Researcher: How does a nanobody grip a surface made largely of small aliphatic side chains and prolines, with few polar groups beyond the backbone and some charged residues? The target is a peptidase A2 domain-containing protein from the Terrabacteria group, and numbering runs sequentially along each chain, not by an antibody scheme.

Target: MGTFRQHIEVGSSEAGPFAPVEALVDTGATYTLLPRAVVAPLGVRPREREEFILAGGRMVEREIAIVVVRLDGRTRPTVCVIDDVAPNALLGTVTLEGFGLAVDPVNRRLIPAPKYLA

Starting nanobody: QVQLQESGGGLVQPGGSLRLSCAASGDTSNIYSVGWYRQAPGHQRELVAVKYSNGLELYTESVKGRFTISRDNARKMVYLQMNSLKPEDTAVYYCNAFKITRRGTTTKYYDYWGQGTQVTVSS

Predicted structure:
Amino acid sequence: MGTFRQHIEVGSSEAGPFAPVEALVDTGATYTLLPRAVVAPLGVRPREREEFILAGGRMVEREIAIVVVRLDGRTRPTVCVIDDVAPNALLGTVTLEGFGLAVDPVNRRLIPAPKYLA
Amino acid sequence: QVQLQESGGGLVQPGGSLRLSCAASGDTSNIYSVGWYRQAPGHQRELVAVKYSNGLELYTESVKGRFTISRDNARKMVYLQMNSLKPEDTAVYYCNAFKITRRGTTTKYYDYWGQGTQVTVSS
């Protein structure tokens, strides 16, 4: 079982404000997923809509945004999907790789990972 | 629908204080958060402070410790107390409310904005 909760902070810019978010770390998710109720009051604006394929082949459309995340002592932008349904955030692989982090499933924590430049 | 009207702006010396007020009218039920934004000439509107319905207050870094957002639900008022004002705080300040309504399986999100009040900090 590789899933666990991770405290992060999310804002619309590097100047903040940043809201605390408990996110489920999910290596099966490409993009970080954030509830609209959390990010819209921070001034996060959708940039575009994208189609996604769910398990079972169904197609859904979701809004994409760029947010700023504080995690592991660093502040970096990431692409996220804005979600109107689920109450919980997911921390996806695009964000983890942008922070140079991998999952330790045994100790249920984030650990440094090598960064490859090609 | 929610209508928002700001007041309390004006000219103030550096180091001075102002209190901005935002009167809300209309259907103020289900307001999930209130906030203050500001916009200086030639800049994008930026979030200054936000207060969620659970009481969480968040501030942009440049105003932390100097500004305080508050809400009086009985009077339908939102306030921004601004202390130790600096010339870089000069901007038009906008009140904002974010409303979430749920009917059946449908959730709707609404942003409401005031018309703005000018704050000028001049040495």
């Amino acid at each position: 079982m590789g899933t666990f909760r991770q405290h992060i902070e999310v804002g619309s810019s590097e100047a903040g404000p940043f809201a605390p978010v408990e996110a489920l770390v999910d290596t099966g998710a490409t993009y970080t997923l954030l509830p609209r109720a959390v990010v819209a009051p921070l001034g996060v604006r959708p940039r575009e809509r994208e189609e996604f394929i769910l398990a079972g082949g169904r197609m859904v459309e979701r809004e994409i945004a760029i947010v700023v995340v504080r995690l592991d002592g660093r502040t970096r932008p990431t692409v996220c999907v804005i979600d109107d349904v689920a109450p919980n955030a997911l921390l996806g692989t695009v964000t983890l790789e942008g922070f140079g982090l991998a999952v330790d499933p045994v100790n249920r924590r984030l650990i440094p990972a090598p960064k490859y430049l090609a | 629908q929610v209508q928002l009207q700001e007041s309390g702006g004006g000219l103030v010396q550096p180091g001075g204080s102002l209190r901005l007020s935002c009167a809300a009218s209309g259907d103020t039920s289900n307001i999930y958060s209130v906030g203050w934004y500001r916009q200086a000439p030639g800049h994008q509107r930026e979030l200054v402070a936000v207060k969620y319905s659970n009481g969480l207050e968040l501030y942009t870094e440049s105003v932390k410790g100097r500004f305080t957002i508050s809400r009086d639900n009985a009077r339908k008022m939102v306030y921004l107390q601004m202390n130790s004002l600096k010339p870089e705080d000069t901007a038009v300040y906008y009140c904002n409310a974010f409303k979430i309504t749920r009917r059946g399986t449908t959730t709707k999100y609404y942003d409401y904005w005031g018309q703005g009040t000018q704050v000028t900090v001049s040495s």

Modeller: Every structure and binding outcome here is computed, not measured. Each trial is compared with the reference, the best design so far.

Researcher: The nanobody's CDR2 residue Tyr59 only grazes target Pro17. Is tyrosine 59 to valine likely to strengthen binding?

Modeller: No, it is predicted to weaken it greatly, leaving no reliable pose. So slight a contact does not explain this; perhaps the ring supports the nanobody's own structure.

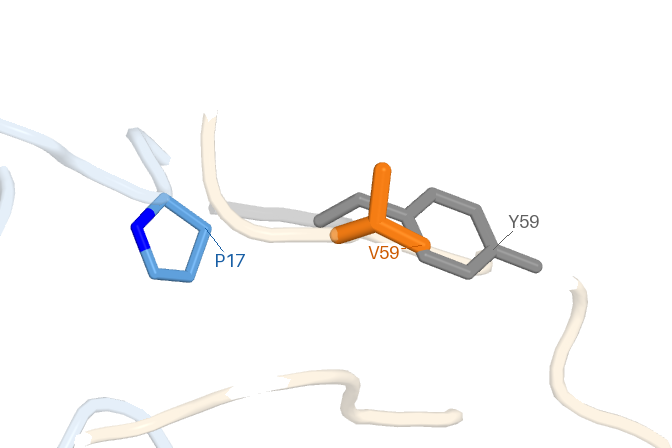
Tyrosine 59 to valine, overlaid on the reference pose near target Pro17, with the old side chain gray, the new orange and target residues blue. Here and below, any dashes link polar atoms that lie close in one sampled model; the text counts only contacts that most of the models share.

Researcher: In CDR2, Tyr52 hydrogen-bonds to the target's Val38 backbone and rests on its Pro41. In CDR3, Phe98 covers target Ala40 and Pro41. Characterise the outcome of tyrosine 52 to leucine with phenylalanine 98 to leucine.

Modeller: Severely impaired predicted binding, without a dependable pose. Leucine offers neither a hydroxyl nor a flat face for proline, though either substitution could be responsible.

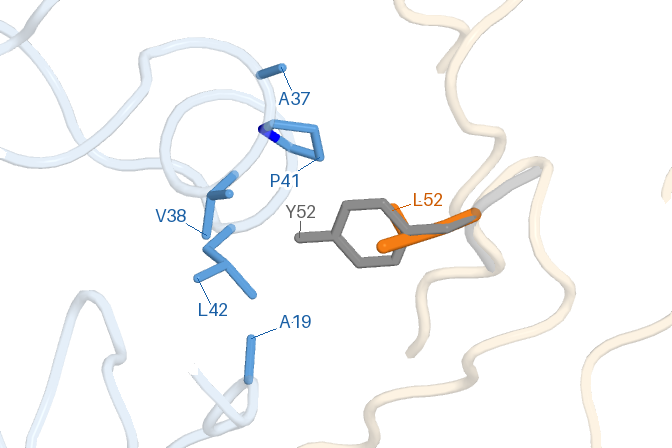
Tyrosine 52 to leucine, overlaid near target Val38 and Pro41.

Researcher: Back at the residue skimming target Pro17, which direction does affinity move with tyrosine 59 to arginine?

Modeller: Far downward in the prediction, with no settled pose. Since a small hydrophobe and a long cation both fail, I infer that something about tyrosine itself matters.

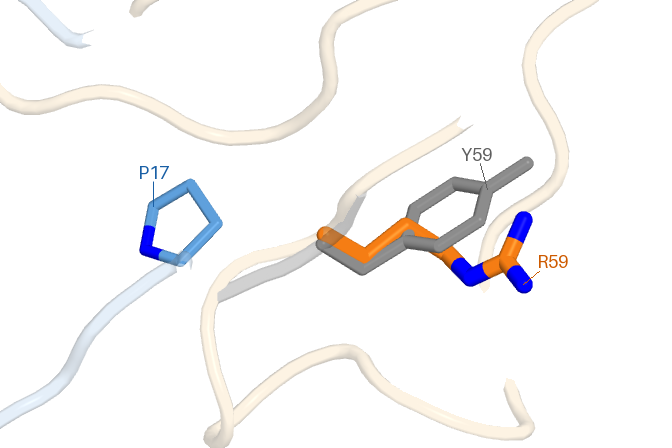
Tyrosine 59 to arginine, overlaid near target Pro17.

Researcher: Phe98 lies on target Ala40 and Pro41, while CDR3's Tyr109 leans on target Arg36 and Asp84, hydrogen-bonding to the latter. In what direction, if any, would phenylalanine 98 to arginine with tyrosine 109 to alanine move binding?

Modeller: Steeply downward, as modelled, and the placement becomes uncertain. Putting charge on a nonpolar patch and deleting a ring could each contribute.

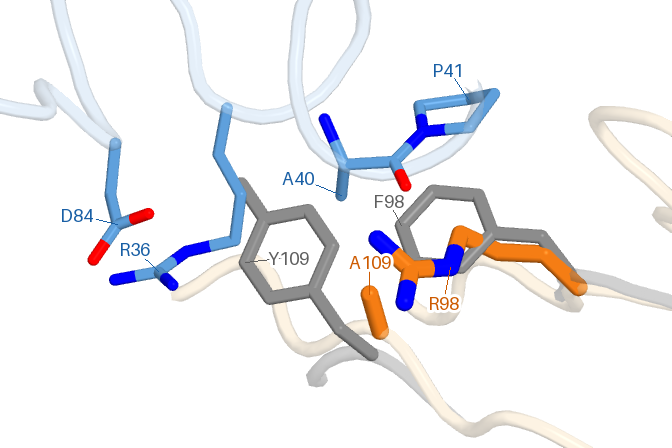
Phenylalanine 98 to arginine and tyrosine 109 to alanine, overlaid near target Arg36, Ala40, Pro41 and Asp84.

Researcher: Thr105 in CDR3 has no lasting target contact. Would threonine 105 to serine make a stronger or weaker candidate?

Modeller: Neither; predicted binding is about equivalent, so the reference stays. Serine makes no lasting contact either, so the lost methyl probably matters little.

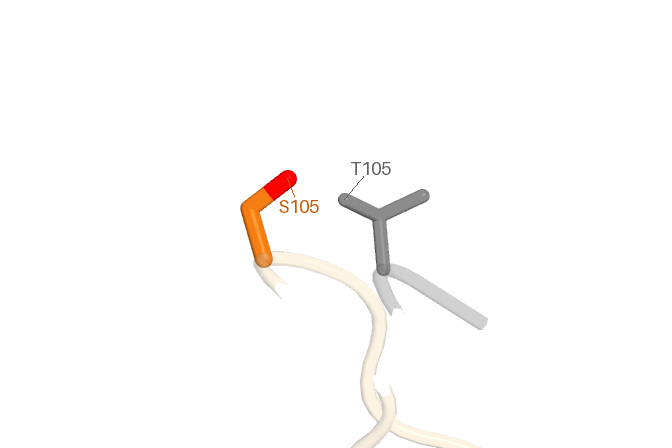
Threonine 105 to serine, with no target residue close enough to draw.

Researcher: In CDR2, Val50 touches target Pro41, Tyr52 holds target Val38 and Pro41, and Leu56 meets target Pro20. Are valine 50 to threonine, tyrosine 52 to phenylalanine and leucine 56 to tryptophan together likely to strengthen binding?

Modeller: No, they are predicted to weaken it sharply, and no convincing pose emerges. Phenylalanine cannot make the backbone hydrogen bond, but threonine's polarity or tryptophan's bulk might also hurt.

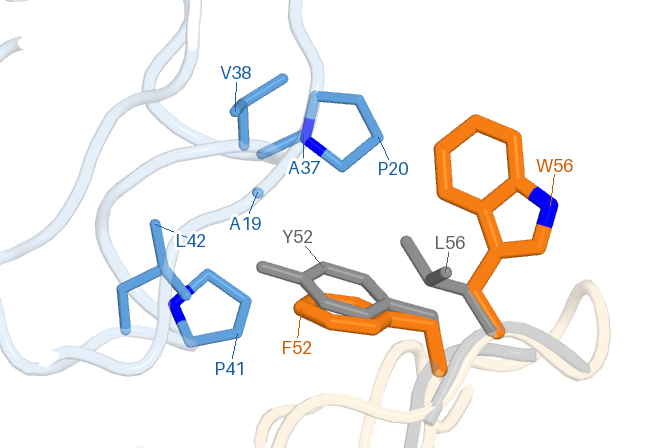
Tyrosine 52 to phenylalanine and leucine 56 to tryptophan, overlaid near target Pro20, Val38 and Pro41.

Researcher: CDR1's Ser33 sits against target Pro41, as does Tyr52, while Tyr109 meets target Arg36 and Asp84. Characterise the outcome of serine 33 to alanine, tyrosine 52 to glutamine and tyrosine 109 to threonine.

Modeller: Heavily impaired computed binding, with no trustworthy pose. Losing two aromatic rings is a plausible cause, though no substitution is isolated.

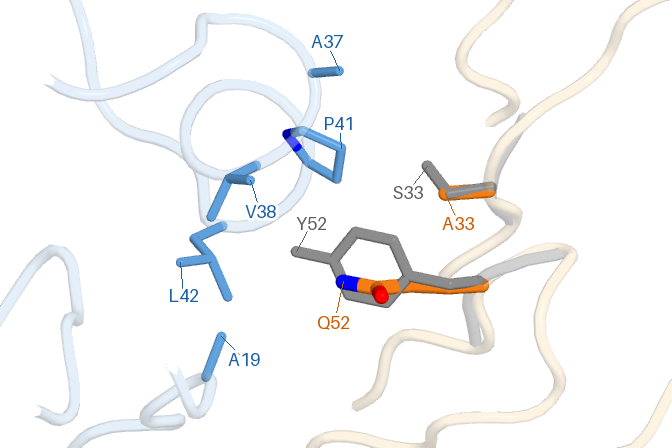
Tyrosine 52 to glutamine and serine 33 to alanine, overlaid near target Val38 and Pro41.

Researcher: Phe98 covers target Ala40 and Pro41. Which direction does affinity move with phenylalanine 98 to tryptophan?

Modeller: Upward in the prediction, and this becomes the reference. Trp98 covers the same pair. Tyr52 now also presses on target Val38, and Tyr109 gains target Ala37, which the nanobody's Ile100 releases. The broader ring probably seats the binder better on this helix.

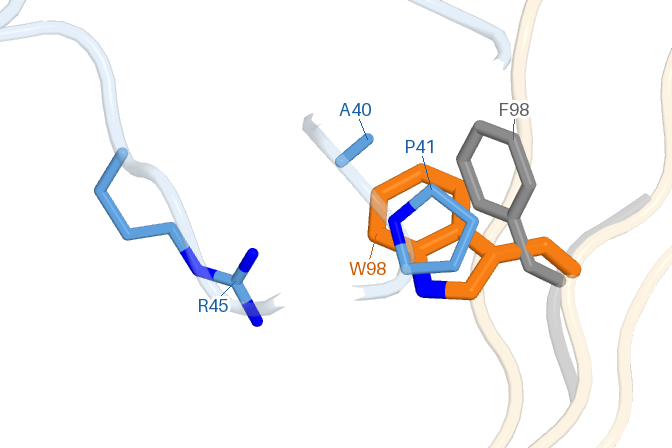
Phenylalanine 98 to tryptophan beside target Ala40, Pro41 and Arg45.

Researcher: CDR2's Leu58 lies along target Pro17, Phe18 and Ala19. Tyr109 contacts target Arg36, Ala37 and Asp84, and CDR3's Asp111 brushes target Arg45. In what direction would leucine 58 to asparagine, tyrosine 109 to phenylalanine and aspartate 111 to glutamine move binding?

Modeller: Far downward, as computed, with no credible pose. A hydrophobic contact, a hydroxyl and a negative charge are all removed, and their effects cannot be separated.

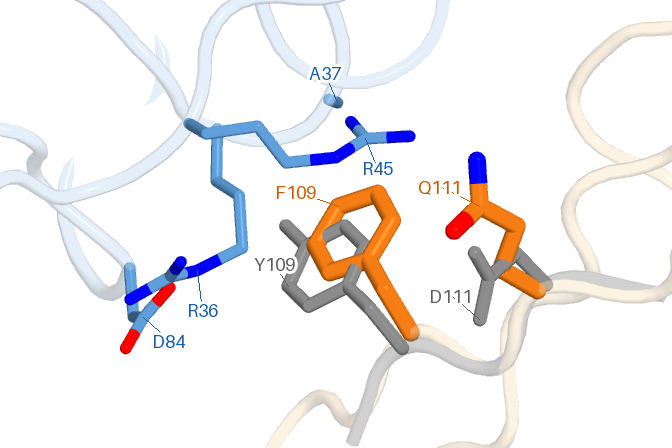
Tyrosine 109 to phenylalanine and aspartate 111 to glutamine, overlaid near target Arg36, Arg45 and Asp84.

Researcher: Ser33 and Tyr52 press on target Pro41, and Val50 now skims target Pro41 and Leu42. Would serine 33 to glycine, valine 50 to isoleucine and tyrosine 52 to tryptophan make a stronger or weaker candidate?

Modeller: Much weaker, the prediction suggests, and the pose is unresolved. Two larger side chains may crowd the helix, tryptophan lacks the hydroxyl, and glycine may loosen CDR1.

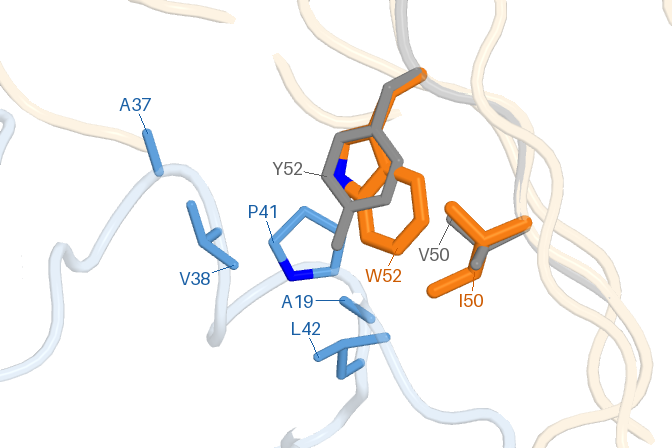
Tyrosine 52 to tryptophan and valine 50 to isoleucine, overlaid near target Val38, Pro41 and Leu42.

Researcher: CDR2's Ser53 and CDR3's Thr105 make no stable target contact, and Thr107 grazes target Asp84. Are serine 53 to aspartate, threonine 105 to serine and threonine 107 to valine likely to strengthen binding?

Modeller: Yes, predicted binding improves, and all three enter the reference. Their own contacts are unchanged, but Tyr109 gains a hydrogen bond to the target's Asp84 backbone. The effect may be indirect, through loop shape. Ser105 alone was neutral earlier, which points tentatively to the other two.

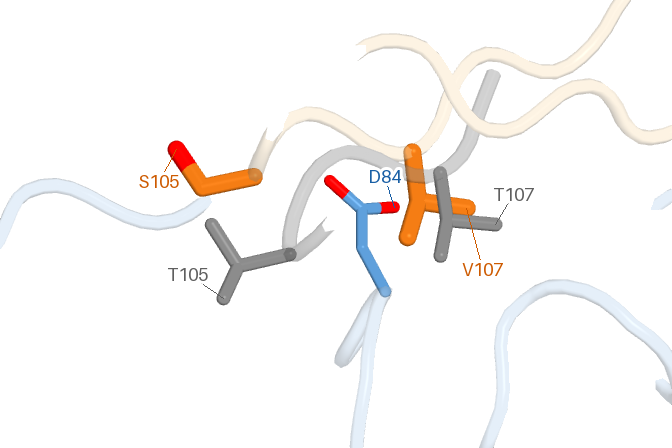
Threonine 107 to valine and threonine 105 to serine, with target Asp84.

Researcher: Ser33 touches target Pro41, and Asp111 now has no persistent target contact. Characterise the outcome of serine 33 to alanine with aspartate 111 to glutamate.

Modeller: Improved predicted binding, and both join the reference. Ala33 stays against Pro41, while Glu111 forms a salt bridge with target Arg45. Glutamate's extra methylene probably supplies the reach, and alanine suits a nonpolar neighbour, but neither earns sole credit.

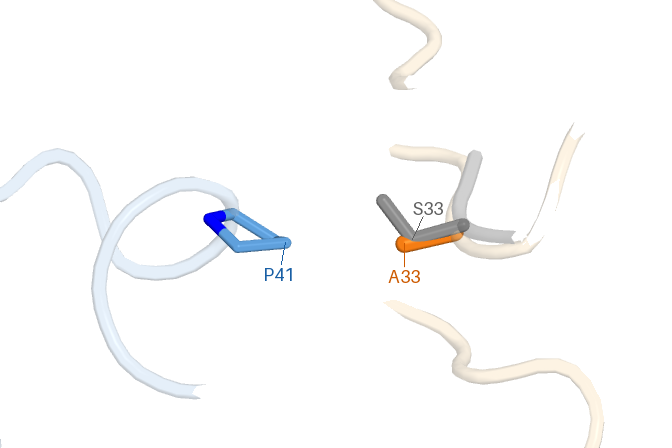
Serine 33 to alanine beside target Pro41.

Researcher: Ala33 rests on target Pro41, while CDR3's Arg102 has no regular target contact. Which direction does affinity move with alanine 33 to phenylalanine and arginine 102 to lysine?

Modeller: Sharply downward in the model, with no reliable pose. I suspect the ring is too large for that spot, although the lysine is not ruled out.

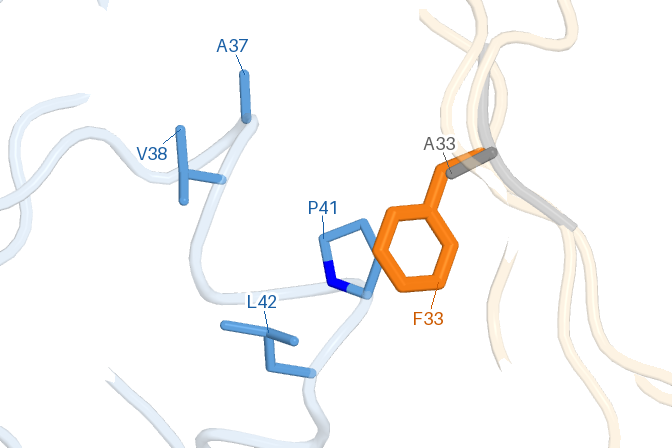
Alanine 33 to phenylalanine, overlaid near target Ala37, Val38 and Pro41.

Researcher: Tyr52 hydrogen-bonds to the target's Val38 backbone and presses on its Val38 and Pro41. In what direction would tyrosine 52 to lysine move binding?

Modeller: Far downward, by prediction. Lys52 merely brushes target Ala37 and Val38, losing the hydrogen bond and the proline contact. A flexible, charged chain seems a poor match for this nonpolar surface.

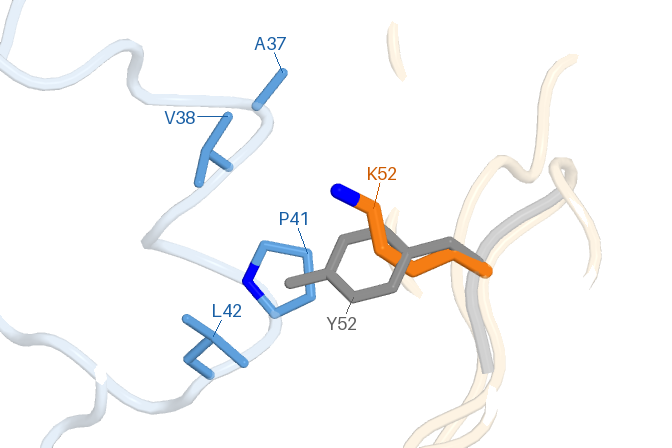
Tyrosine 52 to lysine beside target Ala37, Val38 and Pro41.

Researcher: From that same tyrosine on target Val38 and Pro41, would tyrosine 52 to arginine make a stronger or weaker candidate?

Modeller: Weaker in the prediction, though less drastically than lysine. Arg52 lightly touches target Ala37, Val38 and Pro41, without the hydrogen bond. Its flat guanidinium may imitate a little of the ring.

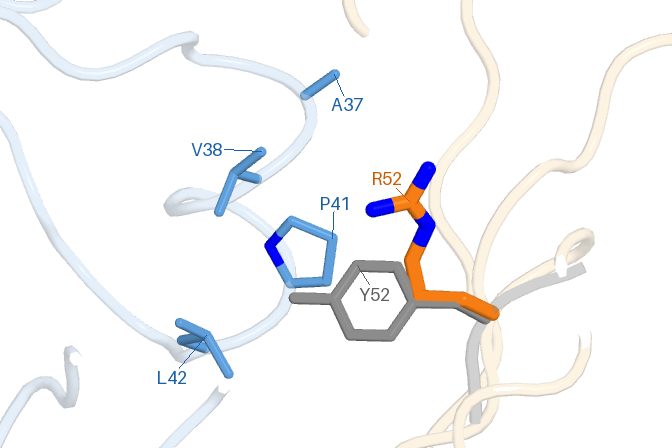
Tyrosine 52 to arginine beside target Ala37, Val38 and Pro41.

Researcher: Tyr52 holds target Val38 and Pro41, Tyr59 skims target Pro17, and Val107 grazes target Asp84 and Val85. Are tyrosine 52 to aspartate, tyrosine 59 to arginine and valine 107 to threonine likely to strengthen binding?

Modeller: No, they are predicted to weaken it greatly, leaving no dependable pose. Arg59 was damaging alone, and aspartate probably cannot replace the ring at 52. The threonine's effect is unknown.

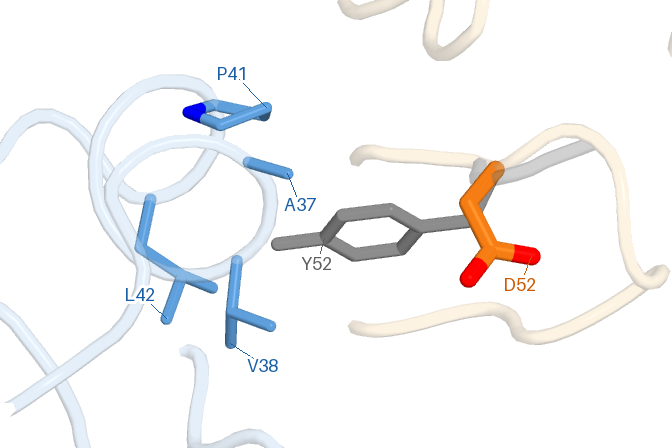
Tyrosine 52 to aspartate, overlaid near target Val38 and Pro41.

Researcher: Which design comes out best overall?

Modeller: The reference carrying Ala33, Asp53, Trp98, Ser105, Val107 and Glu111. It is predicted to bind far better than the start, with a confidently modelled interface.

Final nanobody: QVQLQESGGGLVQPGGSLRLSCAASGDTSNIYAVGWYRQAPGHQRELVAVKYDNGLELYTESVKGRFTISRDNARKMVYLQMNSLKPEDTAVYYCNAWKITRRGSTVKYYEYWGQGTQVTVSS

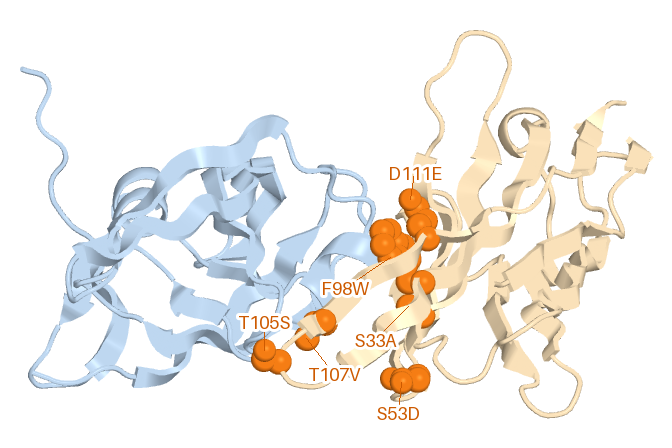
The final complex, with the target pale blue, the binder pale orange and side chains differing from the start as orange spheres.

Researcher: What does this target want from a binder?

Modeller: The predictions favor nonpolar cover around target Pro41: tryptophan at binder position 98, small side chains at 33 and 50, and tyrosines at 32 and 52, which also hydrogen-bond to the backbone of target Ala37 and Val38 respectively. Binder leucines 47, 56 and 58 cover the stretch from target Pro17 to Pro20, and framework Thr60 and Glu61 hydrogen-bond to target Ala15.

Around that core, they favor Tyr109 against target Arg36 and Asp84, and glutamates at 111 and 61 paired with target Arg45 and Arg70. They disfavor replacing Tyr52, or Tyr59 despite its slight contact. Less certainly, since those substitutions come in groups, they argue against bulk at 33, losing the ring at 98 and altering Tyr109.